The surface covered by the binder was a largely hydrophobic patch of helices and loops, edged with arginines, on a MerR family transcriptional regulator from Pseudomonadota. The binder was a helical miniprotein of 65 residues. All the structures and binding outcomes here were computed, and none was measured.

Target sequence: MRRPRSPLHVEAMLDDLWLDMDALCRAAGVDAGWVRMRTAEGLLPAPPLGARDEGRFDAALLRRVRRMALLERDFDAVPELAALVADMEAEIERLRRRLDALAGLGWDEPR

Starting binder: PSPDELALIAGITYEEVVRESDDVELQQELFDVLEELTEAAKEGDEEEVEELLEEFDEIVEEIKQ

Backbone model:
Amino acid sequence: MRRPRSPLHVEAMLDDLWLDMDALCRAAGVDAGWVRMRTAEGLLPAPPLGARDEGRFDAALLRRVRRMALLERDFDAVPELAALVADMEAEIERLRRRLDALAGLGWDEPR
Amino acid sequence: PSPDELALIAGITYEEVVRESDDVELQQELFDVLEELTEAAKEGDEEEVEELLEEFDEIVEEIKQ
């Protein structure tokens, strides 16, 4: 197998794909008001200053929005807590990737 | 839904499913389909994306059995 099943390899596949606001909302089960409010609260990244198009959302943002929406719906988390959990999970994943690179072995799951 | 949307959802689904599965052969099949699906999406080939998504979903269901 030439392509490992690691999250880093899948991220490369998804790098050039993007969603507009409608697609993000469909995929995450939220509405645009939900997204805009959390952006205004500083819980989601804001578009660059002067940007006219709110509608370029990547895989990382989709993962974050889906995770926050789930925590708010299923665990009654307030938005700030949902964002904190999403941040912690993303940081854990970044640390795991760094450990894989440092060890030169990658983290193996039993096959 | 756009080809990009379908491919992104499929990629995230793949990550979630393989994390919880030990079936290496089905995981490899799912990965191969995902790769074709993302390539078709980047080319804008809506018909191929829909066909590959049907195949993707069948493998996901088989893994979940």

On the binder's first helix, Leu8 sat among the target's Leu14, Leu17, Trp18, Leu19 and Ala59, and Ile12 lay against target Leu62 and Arg63. Flanking them, binder Glu5 and Glu15 formed salt bridges with target Arg26 and Arg63, respectively. The second helix gathered Phe31, Leu34, Glu35 and Thr38 around the target's Met13, whose backbone accepted a hydrogen bond from binder Lys42.

Round 1 made the binder replacements Glu15Met and Gln27Glu, and the variant was predicted to bind more weakly than the start. The methionine touched target Pro7, Val10, Glu11 and Arg63 but could not keep the salt bridge. Position 27 had no lasting contact before or after, so the missing charge pair was the likelier cause.

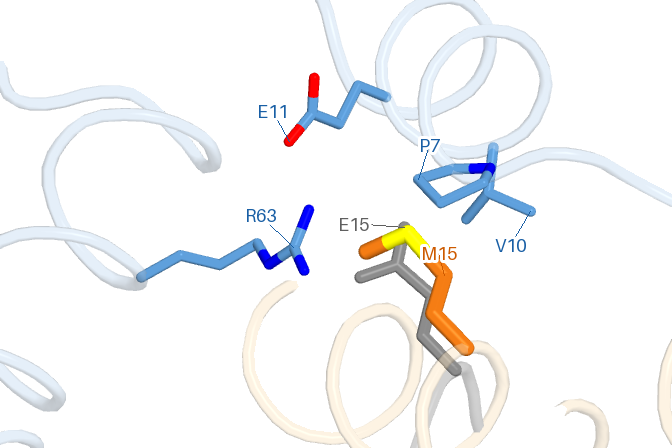
Glu15Met beside target Pro7, Val10, Glu11 and Arg63, with the old side chain gray, the new one orange and the target's residues blue. Here and below, any dashes link polar atoms that lie close in one sampled model; the text counts only contacts that most of the models share.

In round 2, Leu8Glu gave a design predicted to bind much more weakly, with no reliable placement on the target. The leucine had been surrounded by nonpolar target residues, including Leu14, Leu17 and Leu19. A carboxylate there would have had to shed water without a compensating charge, which probably explained the loss.

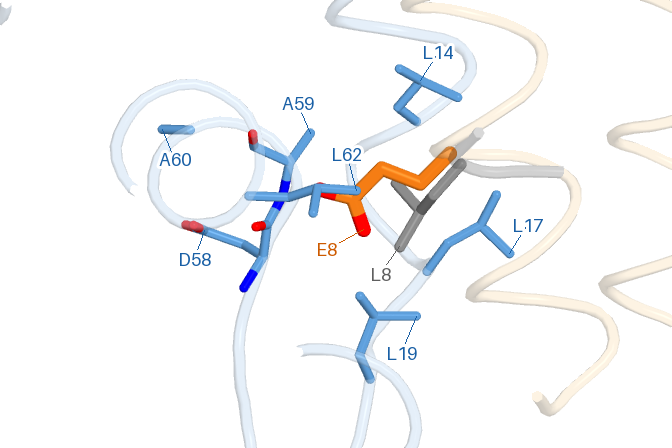
Leu8Glu, laid onto the earlier design's pose, among target Leu14, Leu17, Leu19 and Ala59.

Round 3 combined Glu15Trp with Gln27Trp, a pair predicted to bind more weakly. Trp15 lay against target Val10, Glu11 and Arg63, and Trp27 reached target Arg5. However, the salt bridge was gone, and binder Arg19 now sat near the like charges of target Arg63 and Arg67. The added surface apparently did not repay the poorer electrostatics.

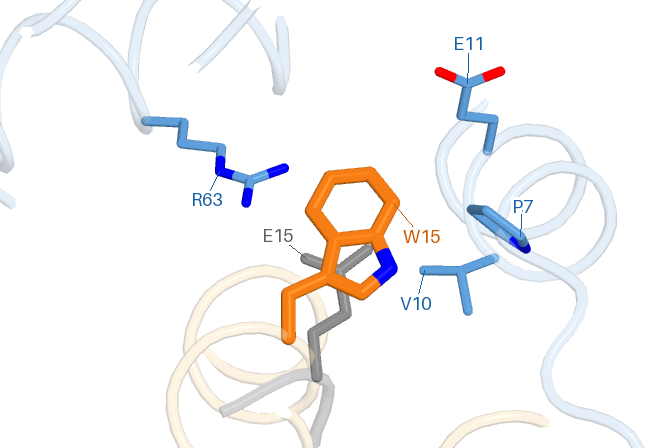
Glu15Trp with target Pro7, Val10, Glu11 and Arg63.

With Arg19Ser and Glu35Leu in round 4, the design was predicted to bind about as tightly as before. Neither residue at position 19 engaged the target consistently, and Leu35 rested on target Met13 as the glutamate had. Binder Asp4 gained a hydrogen bond to the backbone of target Trp18, while binder Leu34 left target Val10. The starting design remained the current lead.

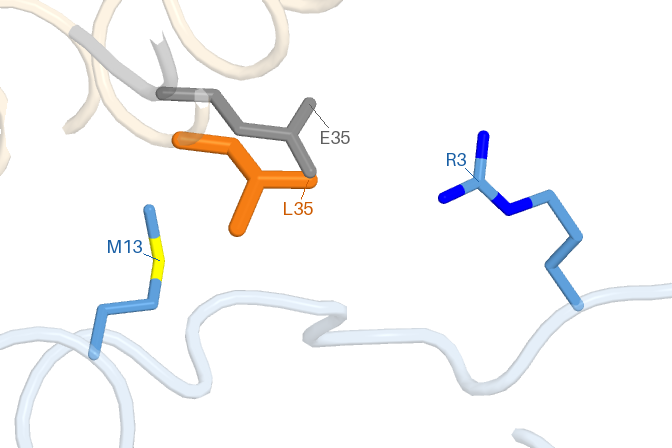
Glu35Leu near target Arg3 and Met13.

The round 5 variant, Glu5Val with Glu35Leu, was predicted to bind more weakly. Valine still touched target Leu19 but lost Ala23 and the salt bridge to Arg26, and binder Lys42 lost its hydrogen bond to target Met13. Since Glu35Leu had been tolerated in the previous pairing, the short, uncharged valine was the main suspect.

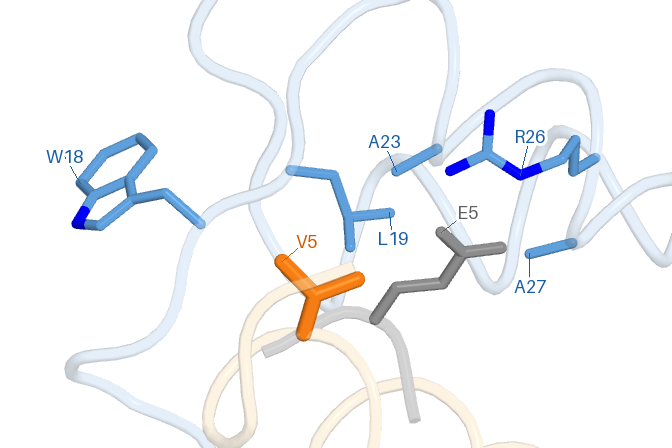
Glu5Val facing target Leu19, Ala23 and Arg26.

Round 6 brought in Ala7Leu and Gln27Trp, and the design was predicted to bind much more weakly, without a dependable bound structure. Ala7 had only grazed target Leu14 and Leu17, perhaps in a space too narrow for leucine. Trp27 had been compatible with a defined complex in round 3, which pointed toward position 7 without isolating it.

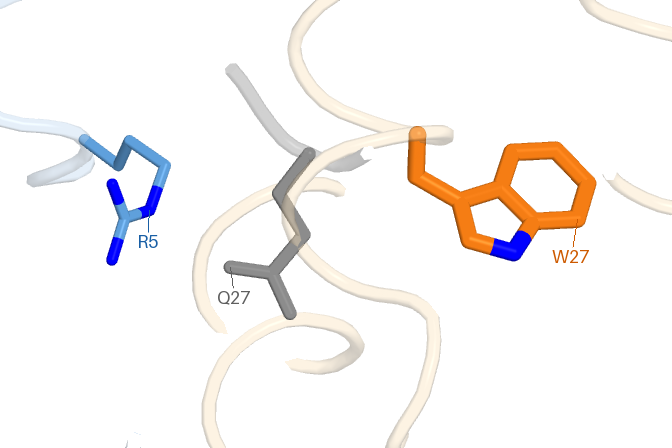
Gln27Trp, laid onto the earlier design's pose, near target Arg5.

Round 7 paired Leu8Met with Phe31Tyr, and the result was predicted to bind more tightly. The longer, flexible methionine gave up target Leu14, kept Leu17, Trp18, Leu19 and Ala59, and extended to Asp58 and Leu62. Tyr31 added target Pro7 and Val10 to its contact with Met13. Binder Asp4 and Tyr14 also gained hydrogen bonds to the target backbone at Trp18 and Pro7. Fuller packing plausibly helped, though the credit could not be divided. Both replacements passed into the current lead.

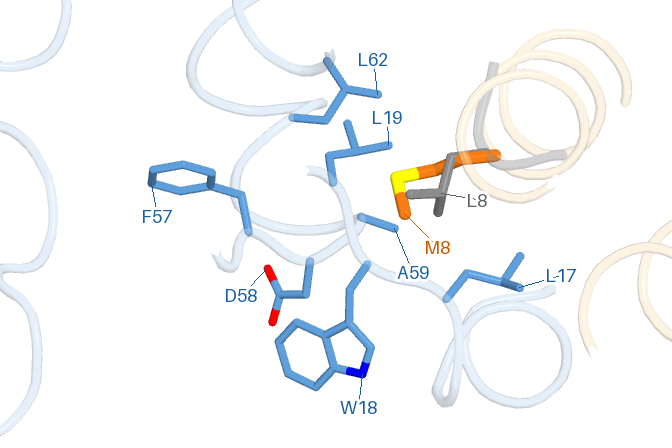
Leu8Met among target Leu17, Trp18, Leu19, Asp58, Ala59 and Leu62.

Val18Met and Glu35Ile, in round 8, gave a variant predicted to bind more weakly than that lead. Val18 had rested on the target's own Leu8, whereas methionine merely brushed target Arg5, and nearby binder Tyr14 and Glu15 lost hydrogen bonds to the target backbone. Ile35 stayed on target Met13, so the trouble seemed to lie in the first helix.

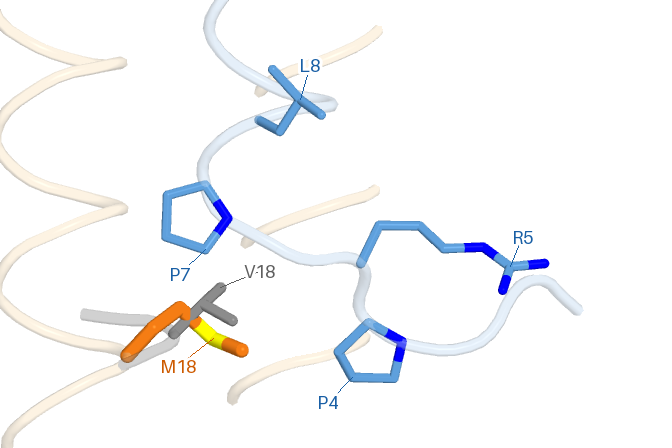
Val18Met near target Pro4, Arg5, Pro7 and Leu8.

In round 9, the design carrying Glu5Asp and Leu34Phe was predicted to bind much more weakly. Aspartate kept the charge but, one methylene shorter, no longer paired with target Arg26. Phe34 added target Leu14, yet the binder shifted and the hydrogen bonds from its Asp4 and Tyr14 disappeared. Short reach, extra bulk or both could have been responsible.

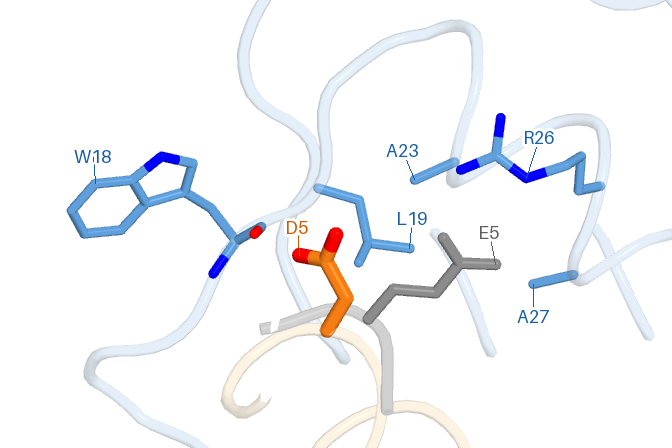
Glu5Asp with target Trp18, Leu19, Ala23 and Arg26.

Round 10 introduced Ile9Val and Gly11Ala, a combination predicted to bind more tightly. Gly11 had scarcely reached target Val10 and Leu14, while alanine set its methyl group against Leu14. Val9 eased away from target Ala27, and binder Ile12 picked up target Arg66, although binder Tyr14 and Glu15 lost their hydrogen bonds to the target backbone. Alanine may have filled a small gap and steadied the helix, but it was not tested alone. The current lead took on both changes.

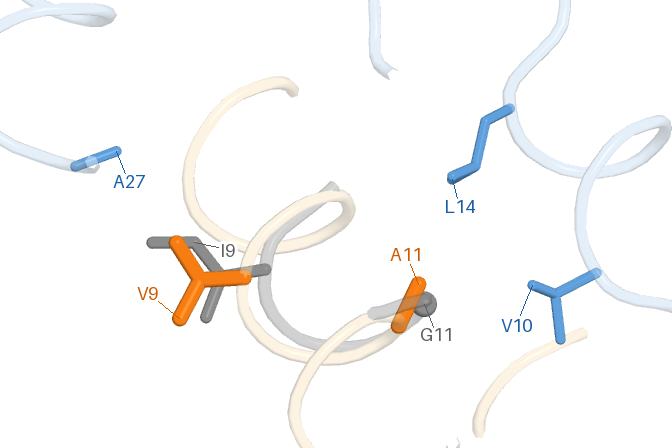
Gly11Ala and Ile9Val with target Val10, Leu14 and Ala27.

After Glu5Gln and Leu34Lys in round 11, the binder was predicted to bind much more weakly, and its position became uncertain. Glutamine lacked the charge to pair with target Arg26, and lysine put a charge where leucine had covered target Val10 and Met13. Either could have been costly.

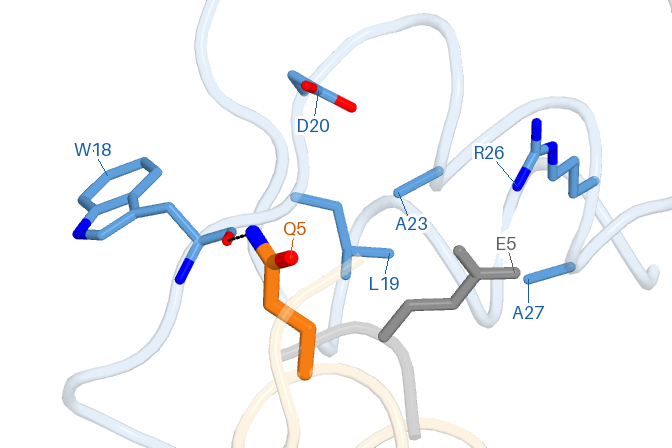
Glu5Gln near target Leu19, Asp20, Ala23 and Arg26.

Tyr31Lys, alone in round 12, was predicted to make the design bind more weakly. In the current lead, the tyrosine lay against target Arg5 and Met13 and hydrogen-bonded to that arginine. Lysine touched target Ser6 and Met13 but lost Arg5, suggesting that a neutral ring suited this spot better than another positive charge.

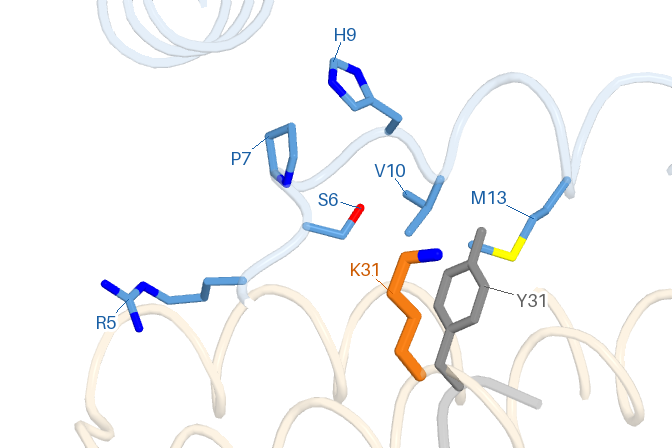
Tyr31Lys beside target Arg5, Ser6 and Met13.

Round 13 joined Glu5Asp to Ile12His, and the variant was predicted to bind much more weakly, leaving no trustworthy arrangement to inspect. Aspartate had already missed target Arg26 in round 9. Histidine was also more polar than the isoleucine that had lain against target Leu62, Arg63 and Arg66, so both replacements may have contributed.

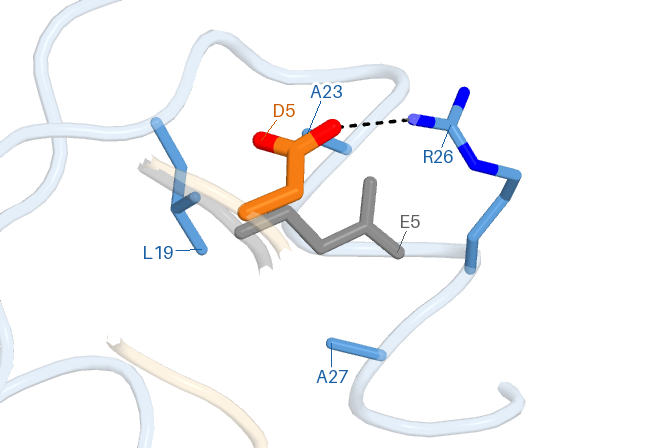
Glu5Asp facing target Leu19, Ala23, Arg26 and Ala27.

With Ala41Gly in round 14, the design was predicted to bind more weakly. The alanine, on the second helix, had made only glancing contact with target Leu17. Its removal nevertheless cost the hydrogen bonds from binder Asp4 and Lys42 to target Trp18 and Met13. Glycine's flexibility may have loosened the helix that presented Lys42.

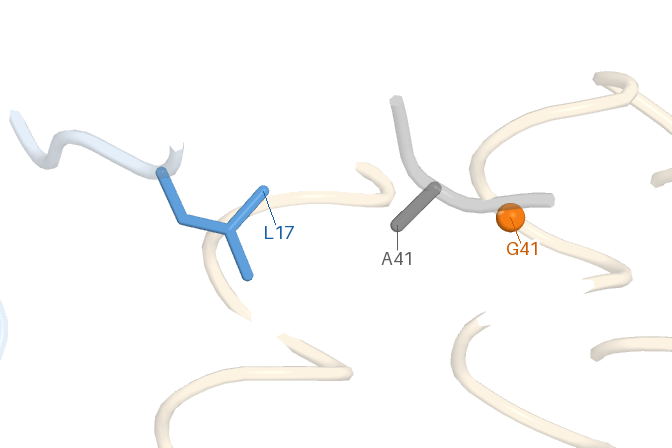
Ala41Gly next to target Leu17.

Round 15 tested Glu5Trp, which gave a variant predicted to bind much more weakly. The indole spread over target Leu19, Ala23, Arg26 and Ala27 but offered no salt bridge. Binder Asp4 also lost its hydrogen bond, and Ile12 left target Arg66. This single replacement suggested that charge and fit mattered more here than covered area.

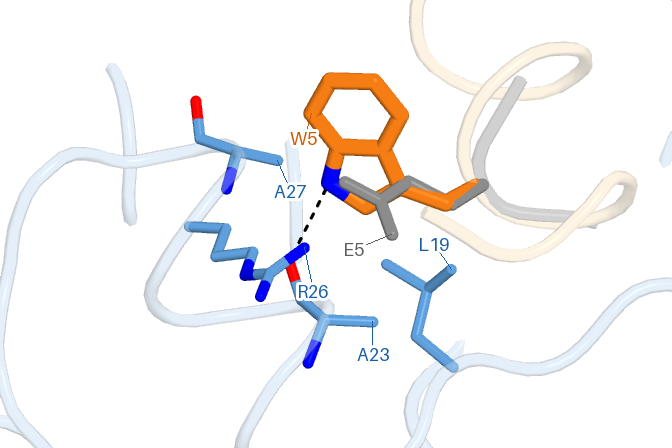
Glu5Trp against target Leu19, Ala23, Arg26 and Ala27.

The round 16 design, with Met8Val and Thr38Tyr, was predicted to bind much more weakly. Of the methionine's target partners, valine reached only Leu17 and Leu19, while the bulky Tyr38 found nothing beyond target Met13. The binder shifted, losing the hydrogen bonds from its Asp4 and Lys42 to target Trp18 and Met13. An underfilled pocket was a likely cause, possibly compounded by crowding at position 38.

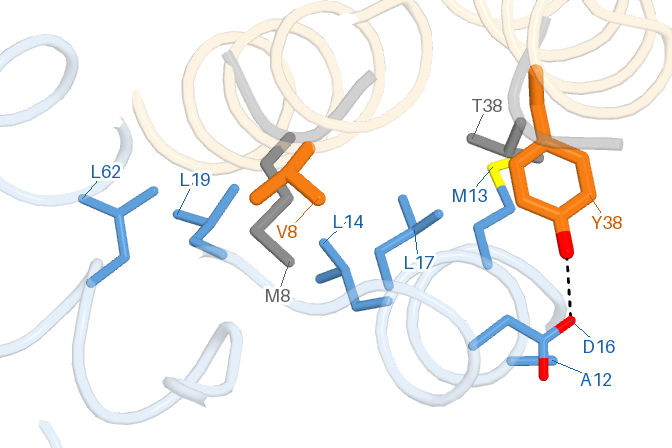
Met8Val and Thr38Tyr with target Met13, Leu17, Leu19 and Leu62.

In round 17, Ile12Phe produced a design predicted to bind more tightly. Phenylalanine kept the same target partners, Leu62, Arg63 and Arg66, and binder Tyr31 gained contact with the target's Leu8. The unchanged partners at position 12 did not explain the gain, though a flat ring may have fitted better against the leucine and the arginines' aliphatic stems. The replacement was kept.

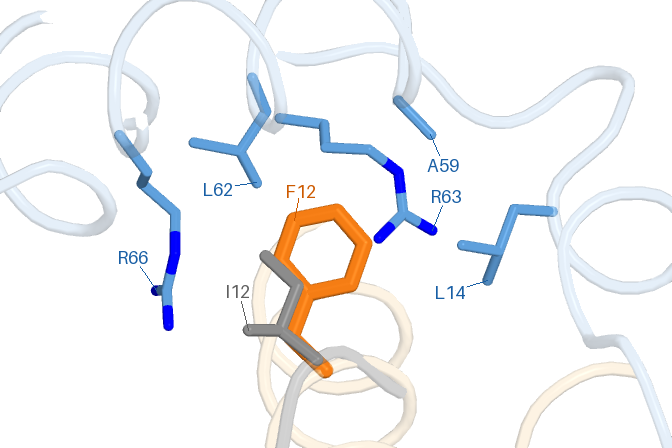
Ile12Phe among target Leu62, Arg63 and Arg66.

That design was the best overall. It carried Leu8Met, Ile9Val, Gly11Ala, Ile12Phe and Phe31Tyr, had a confidently modelled interface, and was predicted to bind much more tightly than the start.

Final binder: PSPDELAMVAAFTYEEVVRESDDVELQQELYDVLEELTEAAKEGDEEEVEELLEEFDEIVEEIKQ

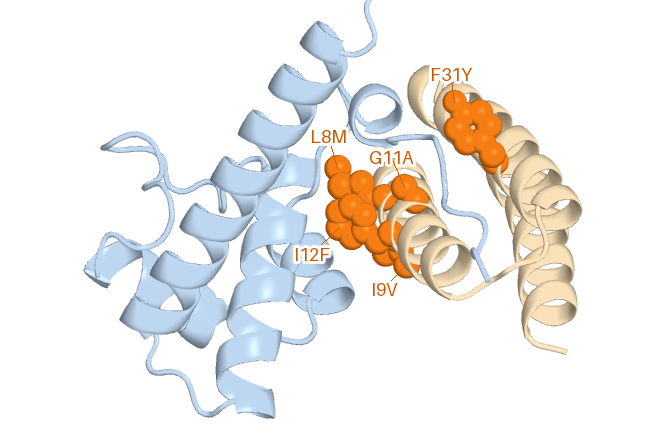
The whole final complex, with the target pale blue, the binder pale orange and the side chains that differ from the start as orange spheres.

Overall, the predictions favored a first helix with a hydrophobic center and acidic flanks. The center did best with a long nonpolar side chain at position 8 for the target's pocket around Leu17, Leu19 and Ala59, alanine at 11 against target Leu14, and phenylalanine at 12 against target Leu62. Of these gains, only the phenylalanine's was isolated. On the flanks, the models preferred glutamates at 5 and 15 for target Arg26 and Arg63, and binder Glu16 also paired with target Arg66 in the final complex.

On the second helix, the favored designs surrounded target Met13 with an aromatic residue at 31, leucine at 34 and threonine at 38, and kept alanine at 41. Binder Asp4 and Lys42 held the target backbone through hydrogen bonds. The predictions argued against charge at position 8, lysine at 31, glycine at 41, and trading the salt bridges at 5 or 15 for more surface. Less certainly, because the replacements came in pairs, they also disfavored a short side chain at 8, histidine at 12, lysine at 34, and extra bulk at 7, 18, 34 or 38.